Student: The target is a putative phage head-tail adaptor of the SPP1 family, from bacteria: MPKKQTNNLRWKALLVVLTSDVDENDRPTIIRTFKRDIYFQDIGTTAQEKYLSLQAKTDVVRRIKVRWDKTITEKDNGIRIDGVDFNITRIYTDTEKREMELSLAYVN

The starting nanobody, numbered sequentially like the target: EVQLVESGGGLVQAGESLRLSCAASGSSISNYDGGWYRQPPGKQREGVAAIERNGSISYAESVKGRFAISKANAKNTVYLQMNSLRPEDTAVYYCKVSNMADSYWGQGTQVTVSS

A model of the two together, with the target as the first chain:
Amino acid sequence: MPKKQTNNLRWKALLVVLTSDVDENDRPTIIRTFKRDIYFQDIGTTAQEKYLSLQAKTDVVRRIKVRWDKTITEKDNGIRIDGVDFNITRIYTDTEKREMELSLAYVN
Amino acid sequence: EVQLVESGGGLVQAGESLRLSCAASGSSISNYDGGWYRQPPGKQREGVAAIERNGSISYAESVKGRFAISKANAKNTVYLQMNSLRPEDTAVYYCKVSNMADSYWGQGTQVTVSS
Repeated sequence: MPKKQTNNLRWKALLVVLTSDVDENDRPTIIRTFKRDIYFQDIGTTAQEKYLSLQAKTDVVRRIKVRWDKTITEKDNGIRIDGVDFNITRIYTDTEKREMELSLAYVN
Repeated sequence: EVQLVESGGGLVQAGESLRLSCAASGSSISNYDGGWYRQPPGKQREGVAAIERNGSISYAESVKGRFAISKANAKNTVYLQMNSLRPEDTAVYYCKVSNMADSYWGQGTQVTVSS
């Protein structure tokens, strides 16, 4: 039987793992590999405002709310939204509500 | 509503290849992201590969360089080409398609890799 799951946070991104490596010229680089889908709500914005921000691909720091997952860290993880990579610059955790807020910056 | 049916699993020897197919029906998957997950025996389900609607592709570290995901919108199908299979790739493989509102999962197809 087919499975259906409704997304309760309304937006989808990829949670990625950051690993240090070198490129073809032995320069330091960060490799981003897929871990899982992650669902989020943009903090303080409407869905339309969030959609427009993604269309413009702005460089502004974003804050998103996700389900609490203690394995997510600024050092080891990143967020990919519609093909655009972000670094996690800060995590605020609300364990009582089982939620966390991730502050995001564009990858240089 | 989207219904997904995986196929292409089976028993193979280490080093061989398999191609998994995930045929969608009910609606077009053009506006959905595609993905593959797997559940090894006795372990939690883990992500394998993702392909976003814009064509961006991501792989788990353990399969990078060996597996290739693709989505053929005209055939309403998501694929996973699995090369250089190893015994640790043994798992039930699940297809997923998703967007902002909904996600859908297939029933899974068993892949067993013997040494």

Tutor: All structures and binding effects here are computational judgments from a model of the interface, not measurements.

Student: What happens with Asp33Leu and Glu52Thr? Binder Asp33 in CDR1 forms a salt bridge with target Lys12. Glu52 in CDR2 touches target Leu14 and Asp82 and hydrogen-bonds to the Gly83 backbone.

Tutor: This variant comes out far behind the starting design in the prediction, with no reliable placement. Two acidic contacts are removed at once, so either could matter.

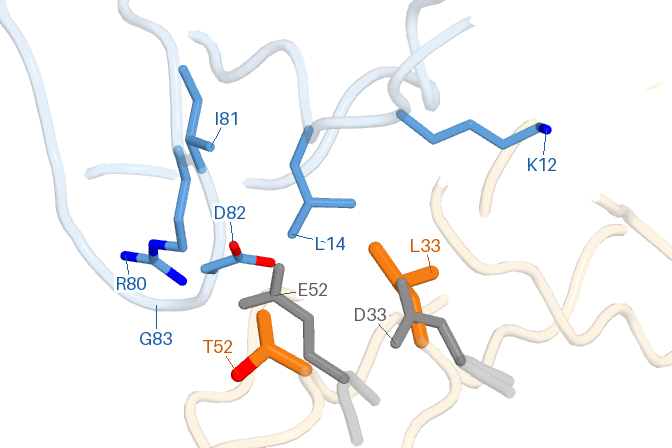
Asp33Leu and Glu52Thr near target Lys12, Leu14, Asp82 and Gly83, with old side chains gray, new ones orange and the target blue. Dashes in these pictures mark polar contacts in a single prediction; some don't hold up in repeat predictions, and the text doesn't count them.

Student: And Asp33Thr with Asn99Thr? That replaces the same salt bridge, along with a CDR3 residue that only grazes target Asn7.

Tutor: It also finishes far behind, and the model cannot settle on a complex. Losing the charge at 33 is a shared suspect, though neither variant isolates it.

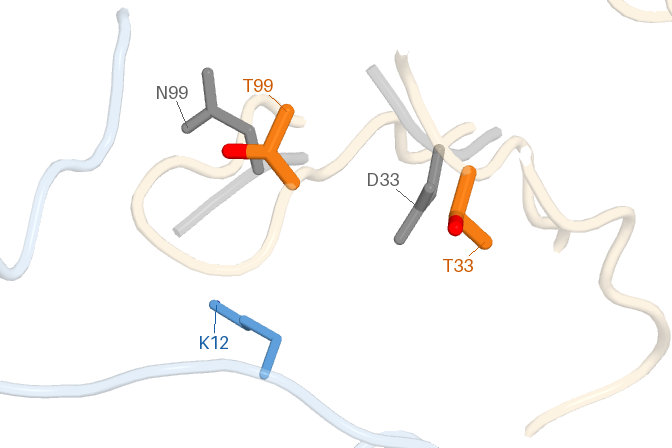
Asp33Thr and Asn99Thr, shown with target Lys12.

Student: What about Ser98Met and Tyr104Asp in CDR3? Ser98 rests against target Lys12, while Tyr104 brushes target Lys3 and Lys4.

Tutor: The prediction puts it far behind. An acid near lysines sounds reasonable, but without a dependable pose the contacts offer no explanation.

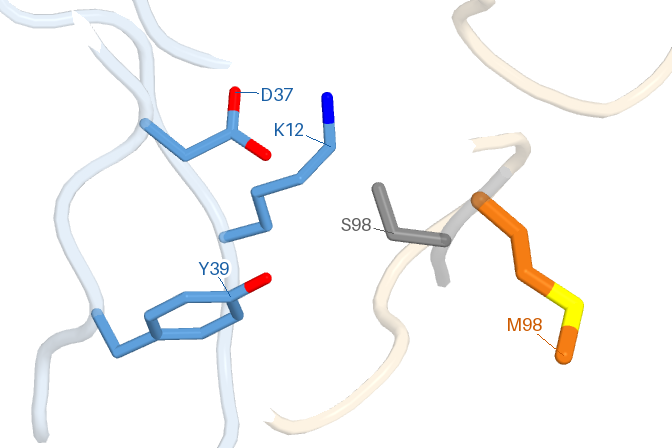
Ser98Met beside target Lys12, Asp37 and Tyr39.

Student: Suppose Ser98Asn changes that Lys12 neighbor, together with Tyr59Val? The backbone of binder Tyr59 hydrogen-bonds to that of target Phe34.

Tutor: That pair lands far behind, its position uncertain. Valine favors strands and could still make the backbone bond, so the cause is unclear.

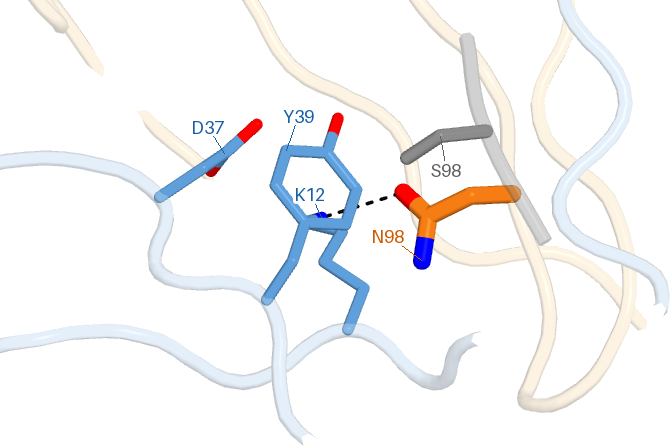
Ser98Asn with target Lys12, Asp37 and Tyr39.

Student: How do Asn54His and Ser58Asp fare in CDR2? Asn54 hydrogen-bonds to the target Asp82 backbone. Ser58 touches target Phe34 and hydrogen-bonds to Arg80.

Tutor: Far behind in the prediction, with no trustworthy arrangement. Despite the nearby arginine, burying a charge against Phe34 may be costly, and histidine may not reproduce the asparagine's bond.

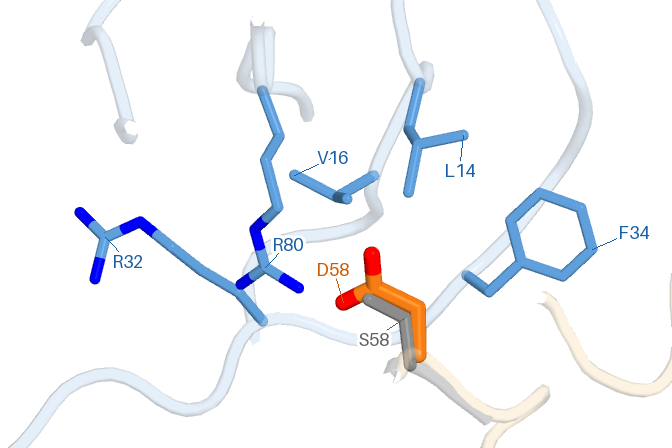
Ser58Asp, overlaid on the earlier pose, near target Leu14, Phe34 and Arg80.

Student: What if Ser58Leu replaces that serine by Phe34 and Arg80, while Asp33Glu lengthens the partner of Lys12?

Tutor: This comes out ahead in the prediction and becomes the current lead. Leu58 gives up the hydrogen bond but nestles against target Leu14, Val16, Arg32, Thr33 and Phe34. Glu33 keeps the salt bridge, though close to the like-charged target Asp82, and binder Arg53 now pairs with Asp82. Covering a largely nonpolar patch plausibly helps, but the substitutions share the credit.

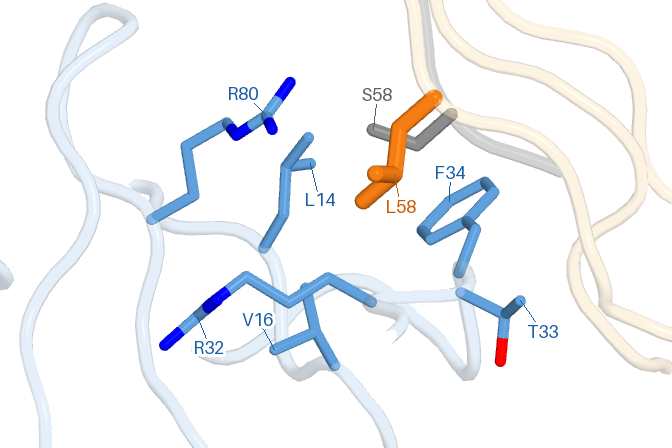
Ser58Leu among target Leu14, Val16, Arg32, Thr33, Phe34 and Arg80.

Student: From there, what do Ser98Trp and Met100Gly do? Ser98 lies against target Lys12, and Met100 against target Trp11.

Tutor: The variant moves ahead, so both carry into the current lead. Trp98 contacts Lys12 and target Leu14, while Gly100 hardly reaches the target. Binder Tyr37 gains a hydrogen bond to Lys12, and Glu33 loses its salt bridge. A broad ring may suit the lysine's hydrocarbon stem, although glycine could also help the loop adjust.

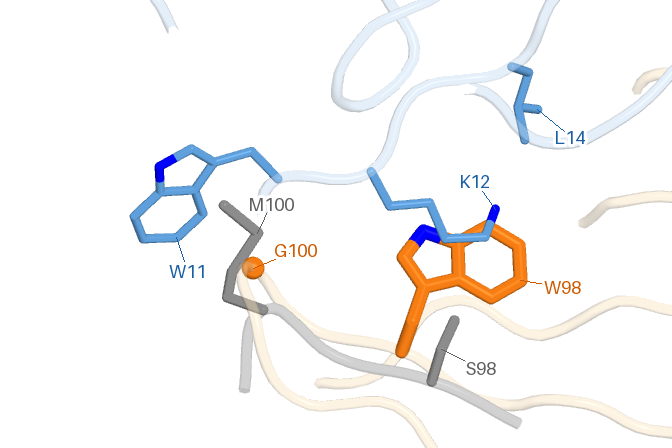
Ser98Trp and Met100Gly near target Trp11, Lys12 and Leu14.

Student: How about Glu52Tyr and Ser56Leu? Glu52 touches target Arg80 and bonds to the Gly83 backbone, and Ser56 hydrogen-bonds to Arg80.

Tutor: They fall far behind the current lead in the prediction, with no convincing docking. This polar edge may have little use for bulk in place of its hydrogen bonds.

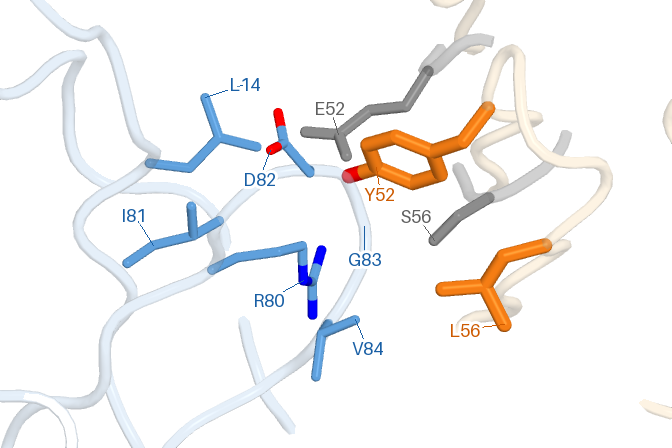
Glu52Tyr and Ser56Leu by target Leu14, Arg80, Asp82 and Gly83.

Student: And Asn54Asp with Leu58Arg? Asn54 now just skims target Gly83, while Leu58 covers target Val16, Arg32, Thr33, Phe34 and Arg80.

Tutor: It ends up far behind, without a well-defined complex. Arginine would bring positive charge between two target arginines, and Asp54 might be repelled by target Asp82.

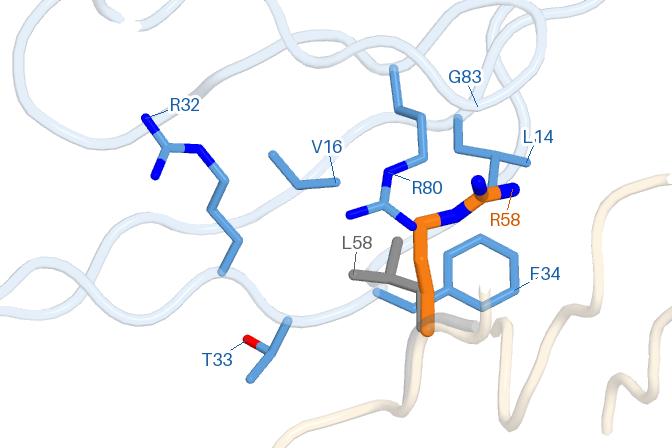
Leu58Arg, overlaid on the earlier pose, near target Val16, Arg32, Phe34 and Arg80.

Student: What about the opposite charge on that patch, Leu58Glu, with Gly100Tyr? Gly100 has only glancing contact with target Trp11 and Lys12.

Tutor: Again the prediction leaves it far behind and cannot place it securely. Aspartate, arginine and glutamate at 58 all accompany large losses. That suggests the patch dislikes charge of either sign, though each comes with another substitution.

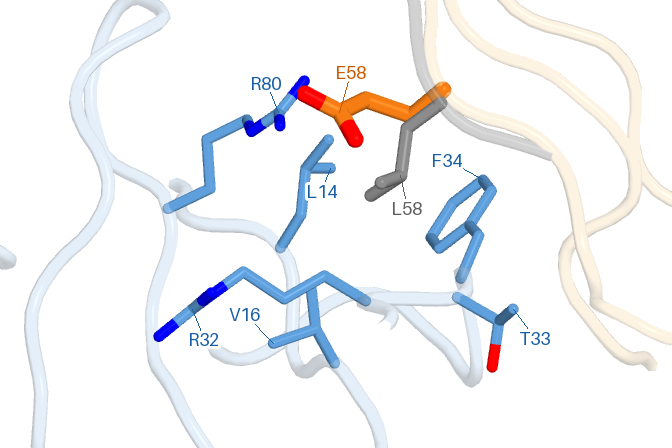
Leu58Glu, overlaid on the earlier pose, near target Leu14, Val16, Phe34 and Arg80.

Student: What does Ser103Asp do alone? This CDR3 serine has no lasting contact with the target.

Tutor: It comes out ahead and becomes the current lead. Asp103 forms a salt bridge with target Lys12 and a hydrogen bond to Tyr39, apparently outweighing the like charge of nearby target Asp37. Binder Tyr37 trades its bond to Lys12 for one to the Asp37 backbone. Here the predicted gain belongs to a single substitution.

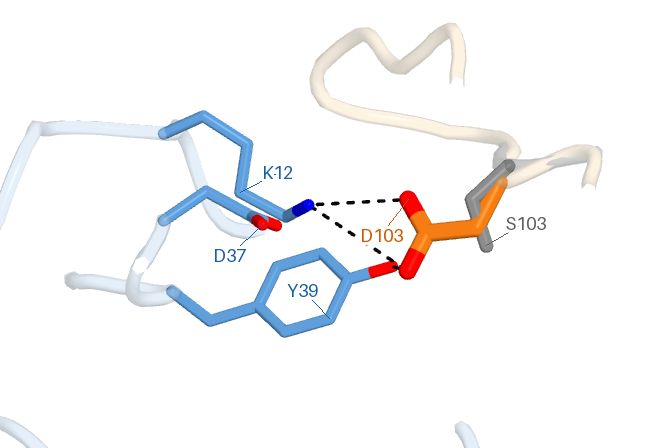
Ser103Asp with target Lys12, Asp37 and Tyr39, the old binder overlaid on the new pose.

Student: And Ser56Thr with Asp102Ser? Ser56 hydrogen-bonds to target Arg80, and Asp102 has no persistent partner.

Tutor: That variant comes out behind in the prediction. Neither new residue holds a contact, and binder Glu52 leaves target Asp82 for a salt bridge with Arg80. Threonine keeps a hydroxyl, but its methyl may spoil the bonding geometry; losing Asp102 could contribute too.

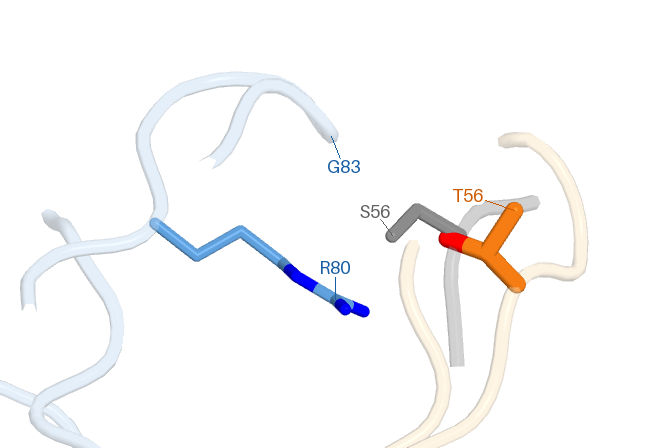
Ser56Thr beside target Arg80 and Gly83.

Student: What about Glu52Arg and Asp103Glu? Glu52 touches target Leu14 and Arg80 and bonds to the backbones of Asp82 and Gly83, close to Asp82's charge. Asp103 holds target Lys12 and Tyr39.

Tutor: The pair drops far behind, with no credible pose. Arginine might complement Asp82, but it cannot accept hydrogen bonds as glutamate does, and it would face Arg80. Glu103 may also overreach its partners.

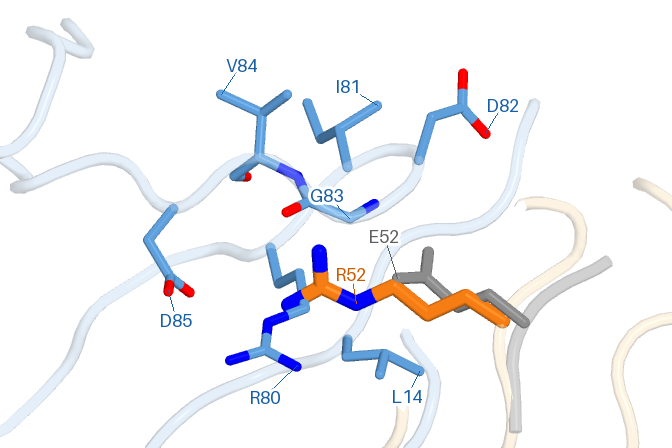
Glu52Arg, overlaid on the earlier pose, near target Leu14, Arg80, Asp82 and Gly83.

Student: How do Tyr59Arg and Gly100Ser compare? Tyr59 pairs with target Phe34 through the backbone, and Gly100 lightly brushes target Arg10, Trp11 and Tyr39.

Tutor: They come out behind the current lead. Arg59 retains the backbone bond and Ser100 leans on Trp11, while binder Leu58 loses touch with target Thr33. These small shifts do not clearly explain the result.

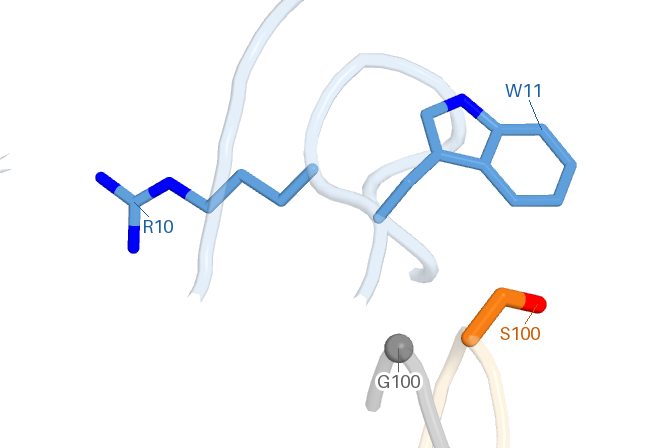
Gly100Ser near target Arg10 and Trp11.

Student: Suppose Gly100Trp enlarges that lightly touching residue, and Asp103Leu replaces the partner of target Lys12 and Tyr39?

Tutor: The prediction places this far behind, and the binder shifts. Trp100 only skims target Asn8, Leu9 and Arg10, and Leu103 scarcely meets Tyr39. Binder Tyr37 loses its bond to the target Asp37 backbone. The added bulk seems to find little to replace the lost polar contacts.

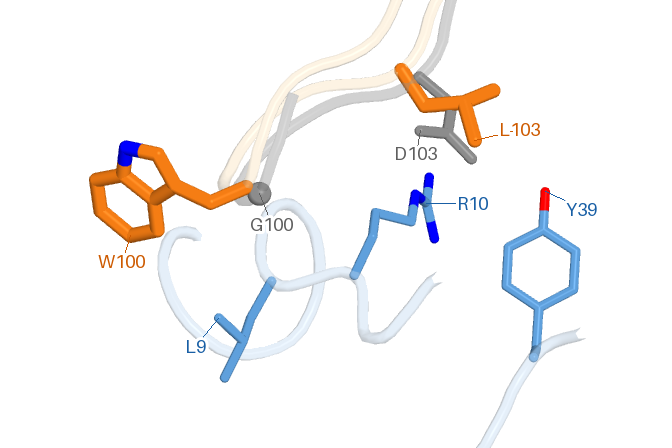
Gly100Trp and Asp103Leu near target Leu9, Arg10 and Tyr39, the old binder overlaid on the new pose.

Student: And Asp103Ile at that same Lys12 and Tyr39 site, with Tyr59Gly at the backbone link to Phe34?

Tutor: It too comes out far behind, in a displaced pose. Gly59 keeps the backbone bond, Ile103 lies against Tyr39, and binder Glu33 takes over the Lys12 salt bridge. Binder Tyr37 and Asn54 lose bonds to the target backbone. Nonpolar contact appears a poor exchange for Asp103, though glycine may also loosen the binder's strand.

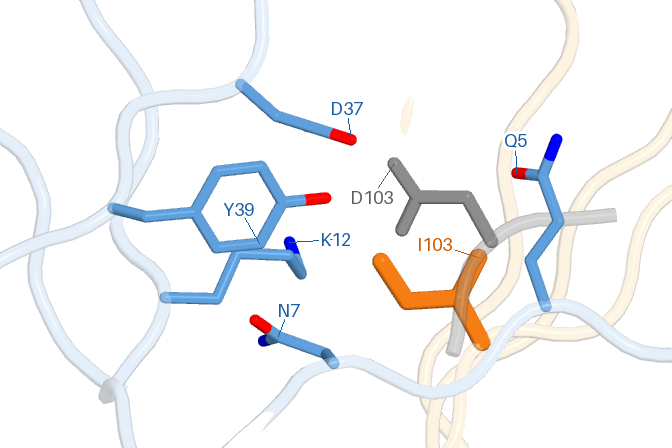
Asp103Ile near target Lys12, Asp37 and Tyr39.

Student: What about Glu33Asp and Ile57Val? In the current lead, Glu33 sits near the like-charged target Asp82, and Ile57 hydrogen-bonds to target Arg80 through its backbone.

Tutor: This one comes out ahead in the prediction and takes over as the current lead. Asp33 makes no regular contact, and Val57 keeps the backbone bond. Shortening the acid may ease repulsion now that Asp103 serves Lys12, but valine's contribution cannot be separated.

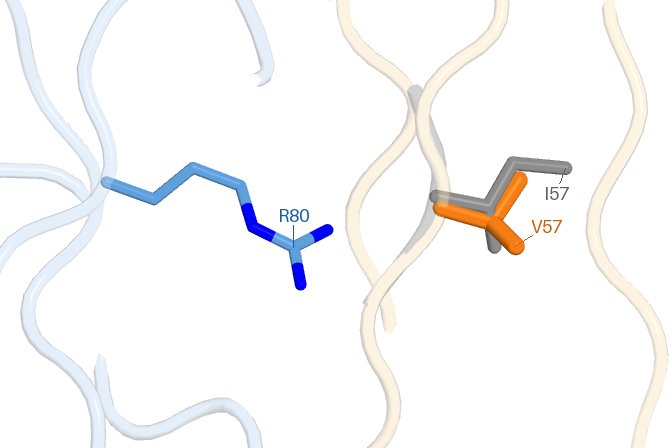
Ile57Val beside target Arg80.

Student: And Ala50His with Trp98Ser? Ala50 in CDR2 sits against target Leu14 and Phe34, and Trp98 against target Lys12 and Asp37.

Tutor: It falls far behind, and the pose moves. His50 still touches Leu14 and Phe34, but Ser98 hardly reaches Lys12, and binder Tyr37 loses contact with target Arg36 and the Asp37 backbone. Crowding at 50, loss of the tryptophan's surface, or both could be responsible.

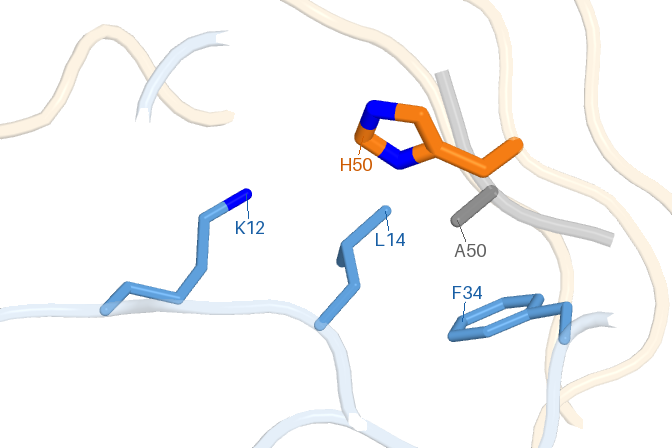
Ala50His near target Lys12, Leu14 and Phe34.

Student: Which design is best overall?

Tutor: The one carrying Ile57Val, Ser58Leu, Ser98Trp, Met100Gly and Ser103Asp, with Asp33 restored. It comes out far ahead of the start in the prediction, with a confidently modelled interface.

Its sequence is: EVQLVESGGGLVQAGESLRLSCAASGSSISNYDGGWYRQPPGKQREGVAAIERNGSVLYAESVKGRFAISKANAKNTVYLQMNSLRPEDTAVYYCKVWNGADDYWGQGTQVTVSS

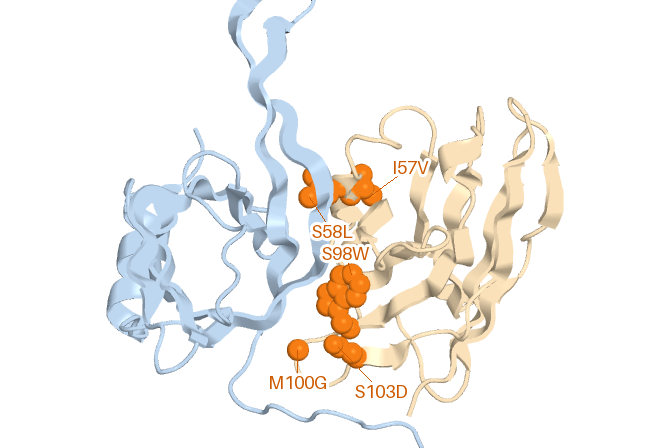
The final complex, target pale blue and binder pale orange, with side chains that differ from the start as orange spheres.

Student: So what does this target want from a binder?

Tutor: The predictions favor nonpolar cover for target Leu14 and Phe34, from a small Ala50 and from Leu58. Around target Lys12, Asp37 and Tyr39, they favor a broad aromatic at 98 and a short acid at 103, alongside binder Tyr37 and Lys96, which both engage Asp37. Binder Asp102 adds a salt bridge to target Lys4.

Along target Arg80, Asp82 and Gly83, they favor keeping the hydrogen bonds from Glu52, Asn54, Ser56 and the backbone of 57. Tyr59 is worth retaining where its backbone pairs with Phe34, as are a short acid at 33 and glycine at 100.

They disfavor charge at 58, nonpolar residues at 103, replacing Glu52, and added bulk at 50, 56 or 100. Only Ser103Asp is tested alone, so the other preferences are less certain.